Substitutions in a nanobody modelled against ParE

The target is plasmid stabilization system protein ParE, from the Telluria group: MRLLISRRAACDLDEIAGYIARHNLQRAASFVVELRQQCQALTRMPLAFRARSDVFPGLRICSYQRYLILYRAEGGAVHVLRIAHSARDLRALLQ

The starting binder is a nanobody (VHH): QVQLQESGGGLVQAGGSLRLSCAASGNTYILIIMGWYRQAPGKEREFVAAITRGGNTDYADSVKGRFTISRDNAKNTVYLQMNSLKPEDTAVYYCASYWLNYWGQGTQVTVSS

Modelled complex:
Amino acid sequence: MRLLISRRAACDLDEIAGYIARHNLQRAASFVVELRQQCQALTRMPLAFRARSDVFPGLRICSYQRYLILYRAEGGAVHVLRIAHSARDLRALLQ
Amino acid sequence: QVQLQESGGGLVQAGGSLRLSCAASGNTYILIIMGWYRQAPGKEREFVAAITRGGNTDYADSVKGRFTISRDNAKNTVYLQMNSLKPEDTAVYYCASYWLNYWGQGTQVTVSS
């Protein structure tokens, strides 16, 4: 399957990486690489993670450290919709 | 998806300056952290500098105070200003995207004594 990162998810990642980089840019860089690898792994097991269709039709959620990767698998692709700190309100993120 | 094009390399005498550019095109919104690496003949590729979209920077110790990384997000271009060049800075310089795990073709910098 293909991996597609939405513009909104790229913005999310930029904010997260910038937050980390204020203290440790090398850790921000390694986190971006780790997150890409985790997102790539979703394309091999797109249905492996928790379904939350109650929040958004077809939504699935993968936890990575303190963050959630919000995605859908459709049309031969994994679509990463949002990346957010696990304390965030999922419904507000996907309004 | 994304293309990276380096330019600005060349031959320069020790103590001189060069400015490298890396122009990106395509789906550039995924270019979160960009960097420069270099590889001298017979050596491993090594980190030179990195910059976030928000402007946070980091440098290898060997170039701190001499090199400055910058980026123009509107032009999707990353720059490396290299001052006080030494023969040890001779290498092929590569522009890189950490998200894409992708490298440009490289640009040769040669510093003569």

The site is mostly helical, running from the target's Arg7 to Arg36, with Ile5 on a neighbouring strand. It mixes nonpolar residues, such as Leu13, Leu25 and Val32, with charged ones, such as Asp14 and Arg36. The nanobody meets it with its three binding loops, CDR1 to CDR3, and is numbered sequentially rather than by an antibody scheme. All structures and binding effects here are computer predictions, not measurements. Each mutant is made from and compared with the best design so far, called the reference.

1. What happens on changing Leu100 to Asp in CDR3, where the leucine only grazes the target's Arg36? Computed binding goes up, and this mutant becomes the reference. Asp100 forms a salt bridge with that arginine, and the binder's Trp99 gains contact with the target's Leu35. Pairing opposite charges is the likely benefit.

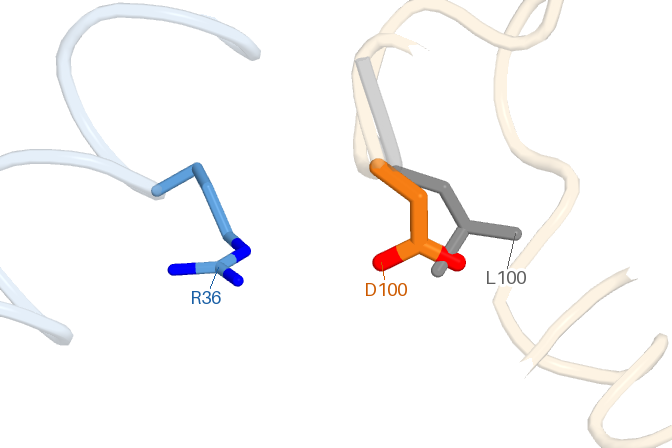
Leu100 to Asp beside Arg36, with the old side chain gray, the new one orange and target residues blue. Each close-up shows one of several predicted models, with close polar atoms joined by dashes; the discussion ignores those that don't recur across predictions.

2. Asp58 in CDR2 rests against the target's Leu25 and hydrogen-bonds to its Gln26, so what does Asp58 to Thr do? Computed binding goes down, and Asp stays. Threonine keeps the Leu25 contact, but both it and the binder's Phe47 are out of touch with Gln26. The uncharged side chain may suit this polar edge less well.

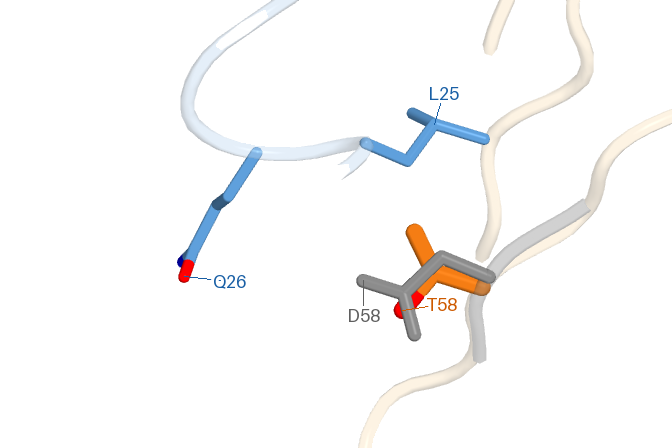
Asp58 to Thr, with the target's Leu25 and Gln26.

3. How do Tyr29 to Phe and Tyr98 to Asp fare together? Tyr29 in CDR1 hydrogen-bonds to the backbone of the target's Ile5 and lies against its Arg7 and Ala10, while Tyr98 in CDR3 touches its Ala29. Computed binding goes down sharply, and both are dropped. The mutant has no reliable modelled position. Losing a hydroxyl or putting charge beside a nonpolar patch could each be responsible.

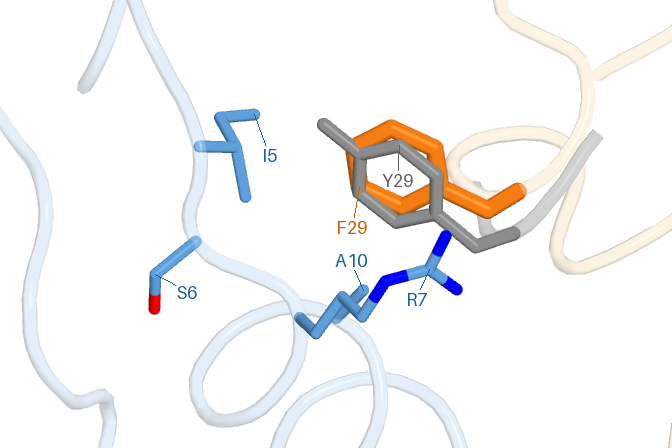
Tyr29 to Phe, with the target's Ile5, Ser6, Arg7 and Ala10.

4. What about Tyr98 to Met with Trp99 to Glu? Tyr98 meets the target's Ala29, and Trp99 spans its Ile5, Leu13, Val32, Leu35 and Arg36. Computed binding goes far down, so the reference stands. Met98 touches the target's Leu25 and Ala29, and Glu99 makes a salt bridge to Arg36 but leaves Ile5, Leu13 and Leu35. The binder shifts, losing Tyr29's hydrogen bond. The new charge pair probably cannot replace the ring's nonpolar contacts, though Met98 may share the blame.

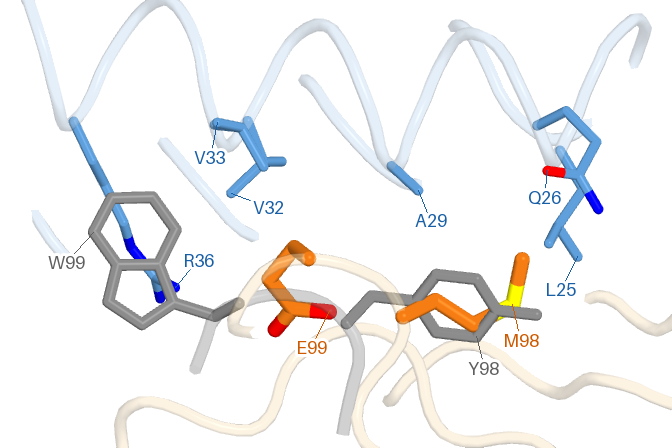
Tyr98 to Met and Trp99 to Glu, the old binder laid onto the new pose, with target residues including Ala29, Val32 and Arg36.

5. In CDR2, Asn56 touches the target's Ala21, and Asp58 its Leu25 and Gln26; what follows from Asn56 to Ser with Asp58 to Ile? Computed binding goes down steeply, and neither is kept. Ser56 makes no lasting contact, Ile58 retains only Leu25, and the binder's Phe47 and Trp99 lose the target's Gln26 and Leu35 respectively. Either substitution might loosen the fit.

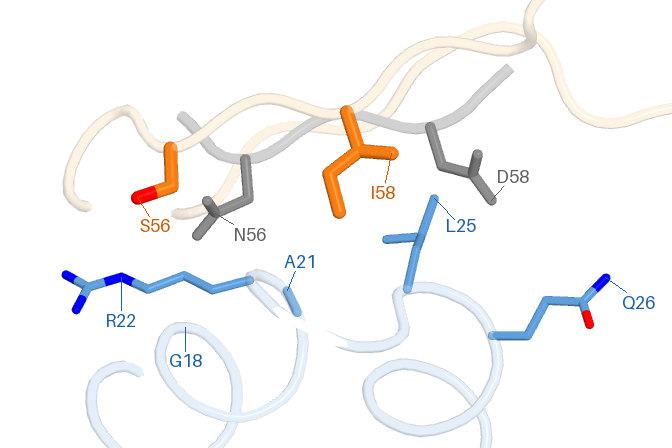
Asn56 to Ser and Asp58 to Ile, with target residues including Ala21, Leu25 and Gln26.

6. Ala50 in CDR2 just brushes the target's Leu25, so what is the effect of Ala50 to Val? Computed binding goes down by a wide margin, and Ala stays. The complex cannot be modelled with confidence. There may be too little room here for a branched side chain.

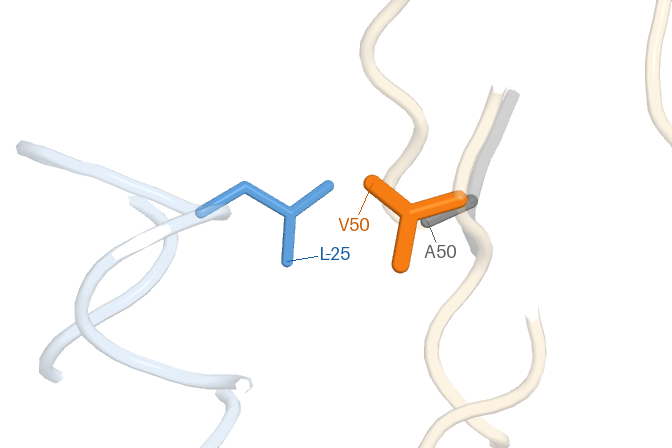
Ala50 to Val, with the target's Leu25.

7. What does Ile32 to Ala do in CDR1, where the isoleucine lies against the target's Leu13 and Asp14? Computed binding holds about level, leaving the reference unchanged. Ala32 still touches Leu13, and the binder's Ile33 picks up the target's Val32, which may offset the lost bulk.

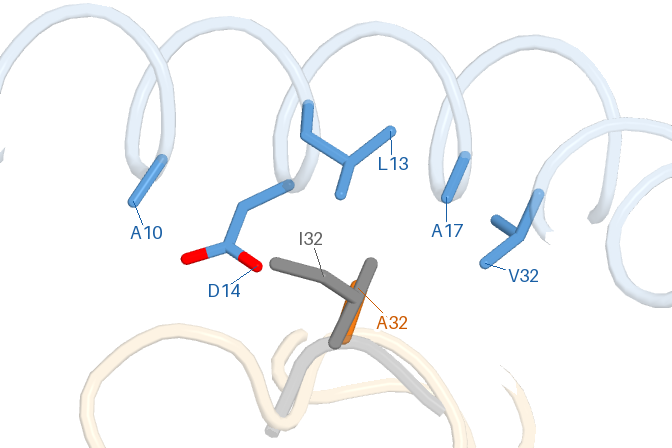
Ile32 to Ala, with target residues including Leu13, Asp14 and Val32.

8. Suppose Tyr29 to Leu comes with Arg53 to Tyr? Tyr29 contacts the target's Ile5, Arg7 and Ala10, and Arg53 in CDR2 forms a salt bridge with its Asp14. Computed binding goes down heavily, and the pair is discarded. No dependable arrangement emerges. Losing the salt bridge is a plausible cause, but it cannot be separated from losing the ring at position 29.

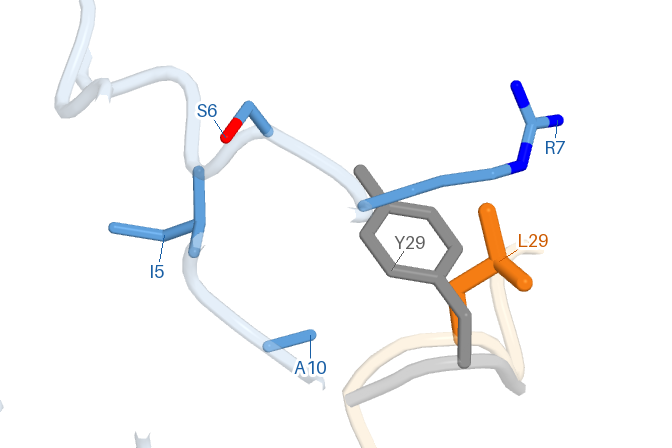
Tyr29 to Leu, laid onto the earlier design's pose, with the target's Ile5, Ser6, Arg7 and Ala10.

9. And Tyr29 to Met with Thr57 to Arg, given that Tyr29 holds those same contacts and Thr57 in CDR2 skims the target's Leu25? Computed binding is essentially unchanged, and the reference remains. Met29 keeps only the target's Arg7, while Arg57 stays marginal. The hydrogen bond to Ile5 therefore seems dispensable, at least in this pairing.

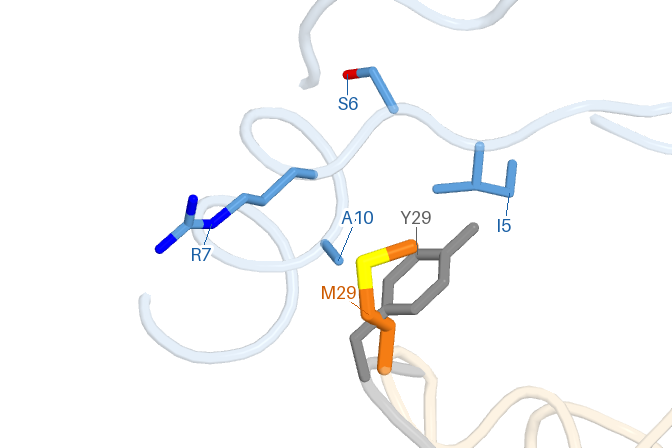
Tyr29 to Met, with the target's Ile5, Ser6, Arg7 and Ala10.

10. What comes of Tyr98 to Leu with Trp99 to Phe, when the tyrosine touches the target's Ala29 and the tryptophan covers the patch around its Leu13 and Val32? Computed binding goes up, and both enter the reference. Phe99 keeps the target's Ile5, Leu13, Val32 and Arg36, while Leu98 lightly touches its Ala29 and Val33. Contact with Leu35 disappears, as do the links from the binder's Phe47 and Asp58 to the target's Gln26, so those are apparently not essential. The smaller side chains may fit more comfortably, but the contacts do not explain the gain or assign it to either substitution.

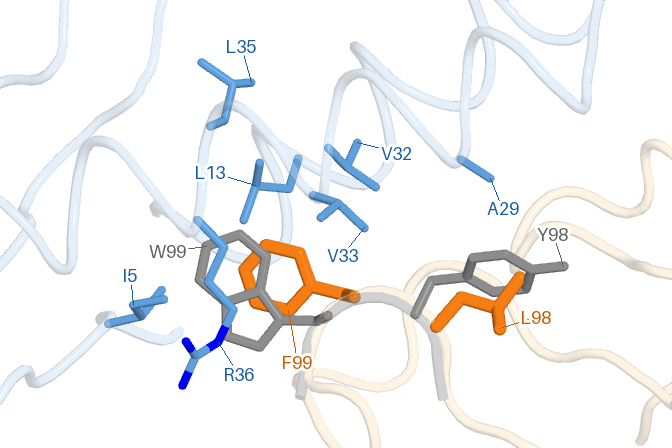
Tyr98 to Leu and Trp99 to Phe, with target residues including Ile5, Leu13, Ala29, Val32 and Arg36.

11. Phe99 now lies against the target's Ile5, Leu13, Val32 and Arg36, so how does Phe99 to Leu compare? Computed binding goes far down, and Phe is retained. The mutant finds no trustworthy placement. Since tryptophan and phenylalanine both serve here, the patch seems to need a broad aromatic ring rather than just any nonpolar group.

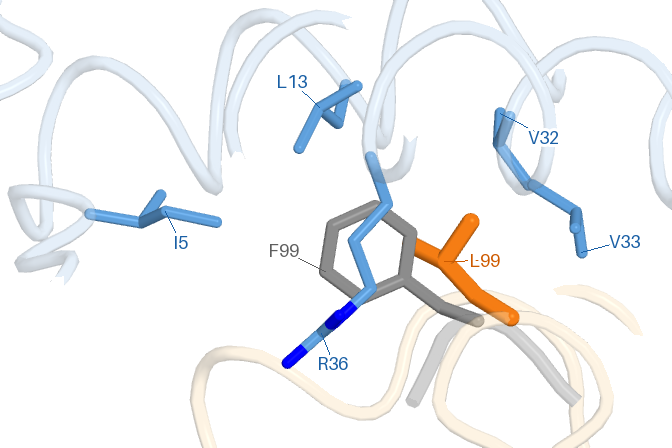
Phe99 to Leu, laid onto the earlier design's pose, with target residues including Ile5, Leu13, Val32 and Arg36.

12. With Asp100 currently resting against the target's Arg36, what does the reversal Asp100 to Leu bring? Computed binding goes down sharply, so Asp stays. Leucine hardly reaches the arginine, although the binder's Phe99 gains a backbone hydrogen bond to it. Negative charge near Arg36 probably helps even without a steady salt bridge.

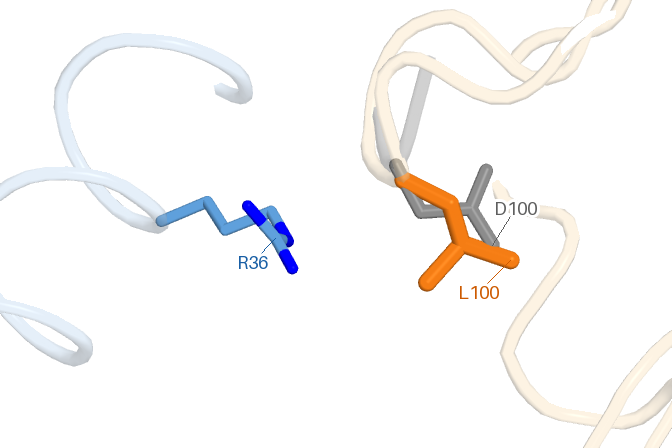
Asp100 to Leu, with the target's Arg36.

13. What does Tyr29 to Ala do on its own, replacing the side chain that meets the target's Ile5, Arg7 and Ala10? Computed binding goes down greatly, and Tyr remains. The binder's placement becomes uncertain. A methyl group is probably too short to bridge a gap that tyrosine and methionine can reach across.

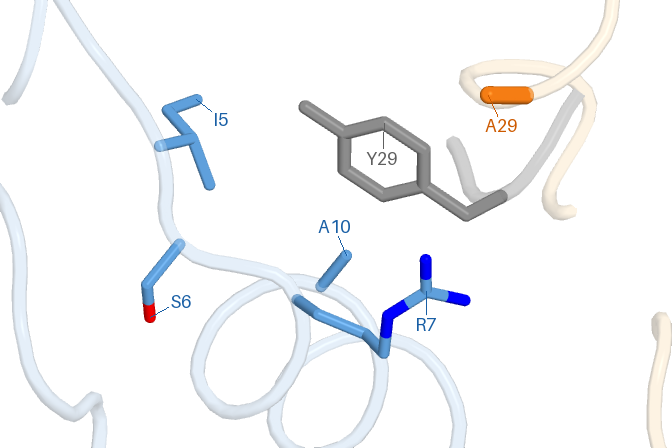
Tyr29 to Ala, with the target's Ile5, Ser6, Arg7 and Ala10.

14. Ile30 in CDR1 has no consistent contact with the target, so what does Ile30 to Leu change? Computed binding goes up strongly, making this the new reference. Leu30 reaches the target's Ile5, and the binder's Phe99 gains a backbone hydrogen bond to the target's Arg36. Leucine branches farther from the backbone than isoleucine, which may let it extend the nonpolar contact around Ile5.

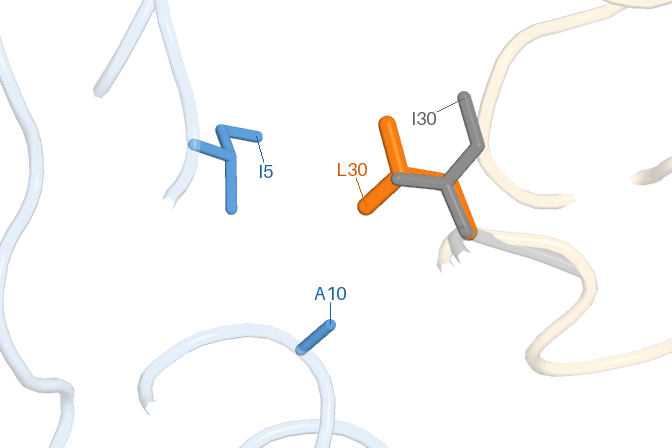
Ile30 to Leu, with the target's Ile5 and Ala10.

15. What about Asn56 to Asp, where the asparagine sits against the target's Ala21? Computed binding barely moves, and Asn is kept. Asp56 makes the same contact, suggesting that size matters more than charge here.

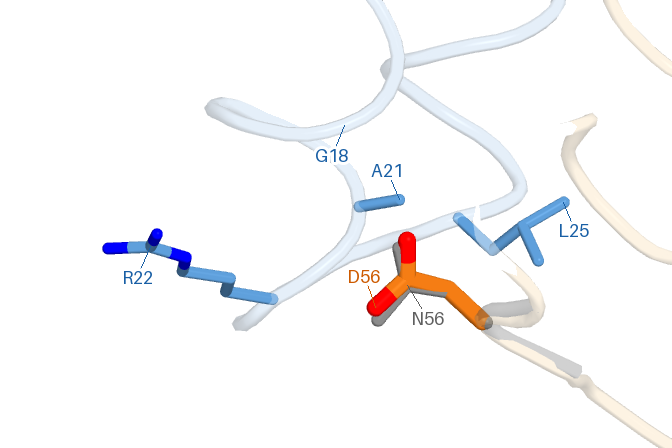
Asn56 to Asp, with the target's Gly18, Ala21, Arg22 and Leu25.

16. How does the binder respond to Ile33 to Trp with Asp58 to Leu? Ile33 in CDR1 nestles against the target's Ala17, Ala28 and Ala29, and Asp58 touches its Leu25. Computed binding goes far down, and neither is carried forward. No convincing complex is predicted. Tryptophan may crowd the alanine surface, but the other mutants lacking Asp58 also lose ground, so the cause is unresolved.

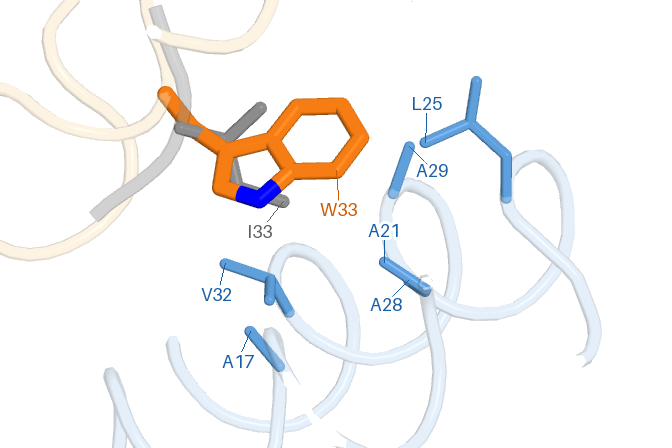
Ile33 to Trp, with target residues including Ala17, Ala28 and Ala29.

17. What happens with Tyr29 to Trp, where the tyrosine hydrogen-bonds to the target's Ile5 backbone and lies along its Arg7 and Ala10? Computed binding stays about the same, as does the reference. Trp29 reproduces these interactions, presumably donating the hydrogen bond from its ring nitrogen, and the binder's Ile32 gains the target's Ala10. The larger ring appears to fit without adding much.

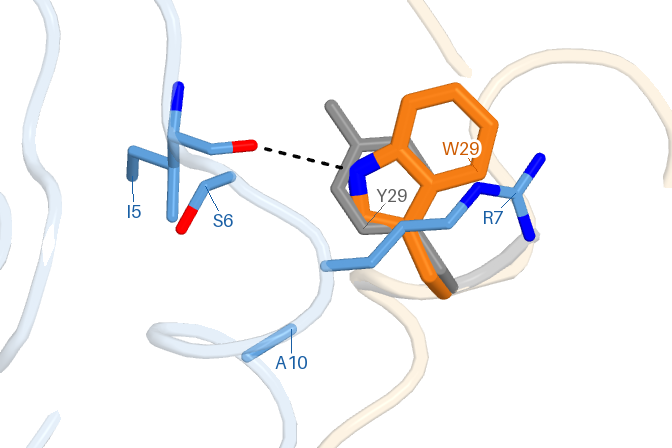
Tyr29 to Trp, with the target's Ile5, Ser6, Arg7 and Ala10.

The best design is mutant 14, which carries Ile30 to Leu, Tyr98 to Leu, Trp99 to Phe and Leu100 to Asp. Its computed binding is far above the starting design's, and its interface is predicted with confidence.

Its sequence is: QVQLQESGGGLVQAGGSLRLSCAASGNTYLLIIMGWYRQAPGKEREFVAAITRGGNTDYADSVKGRFTISRDNAKNTVYLQMNSLKPEDTAVYYCASLFDNYWGQGTQVTVSS

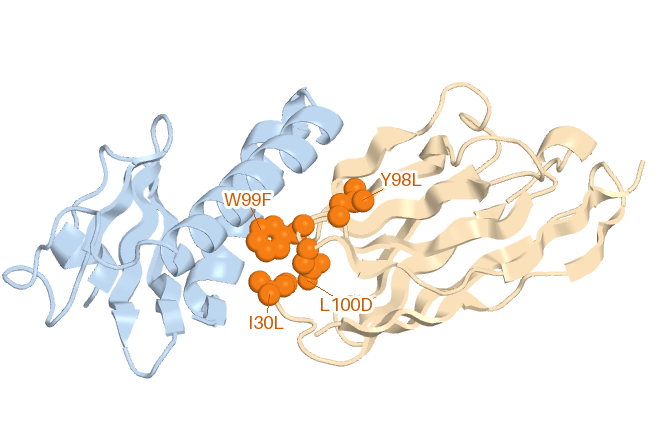
The whole final complex, with the target pale blue, the binder pale orange and side chains that differ from the start as orange spheres.

The predictions favor a binder that covers the target's Ile5, Leu13 and Val32 with an aromatic ring at position 99, adds leucine at 30 against Ile5, and places aspartate at 100 near the target's Arg36. Binder position 29 needs reach toward the target's Arg7, with tyrosine or tryptophan the best supported choices. Binder positions 32 and 56 allow some variation.

They also favor keeping the binder's Ile33 on the target's alanines, Arg53 paired with its Asp14, and Asp58 beside its Leu25, although Ile33 and Arg53 are only changed alongside other residues. The choices to avoid are alanine at binder position 29, valine at 50, a non-aromatic side chain at 99 and leucine at 100.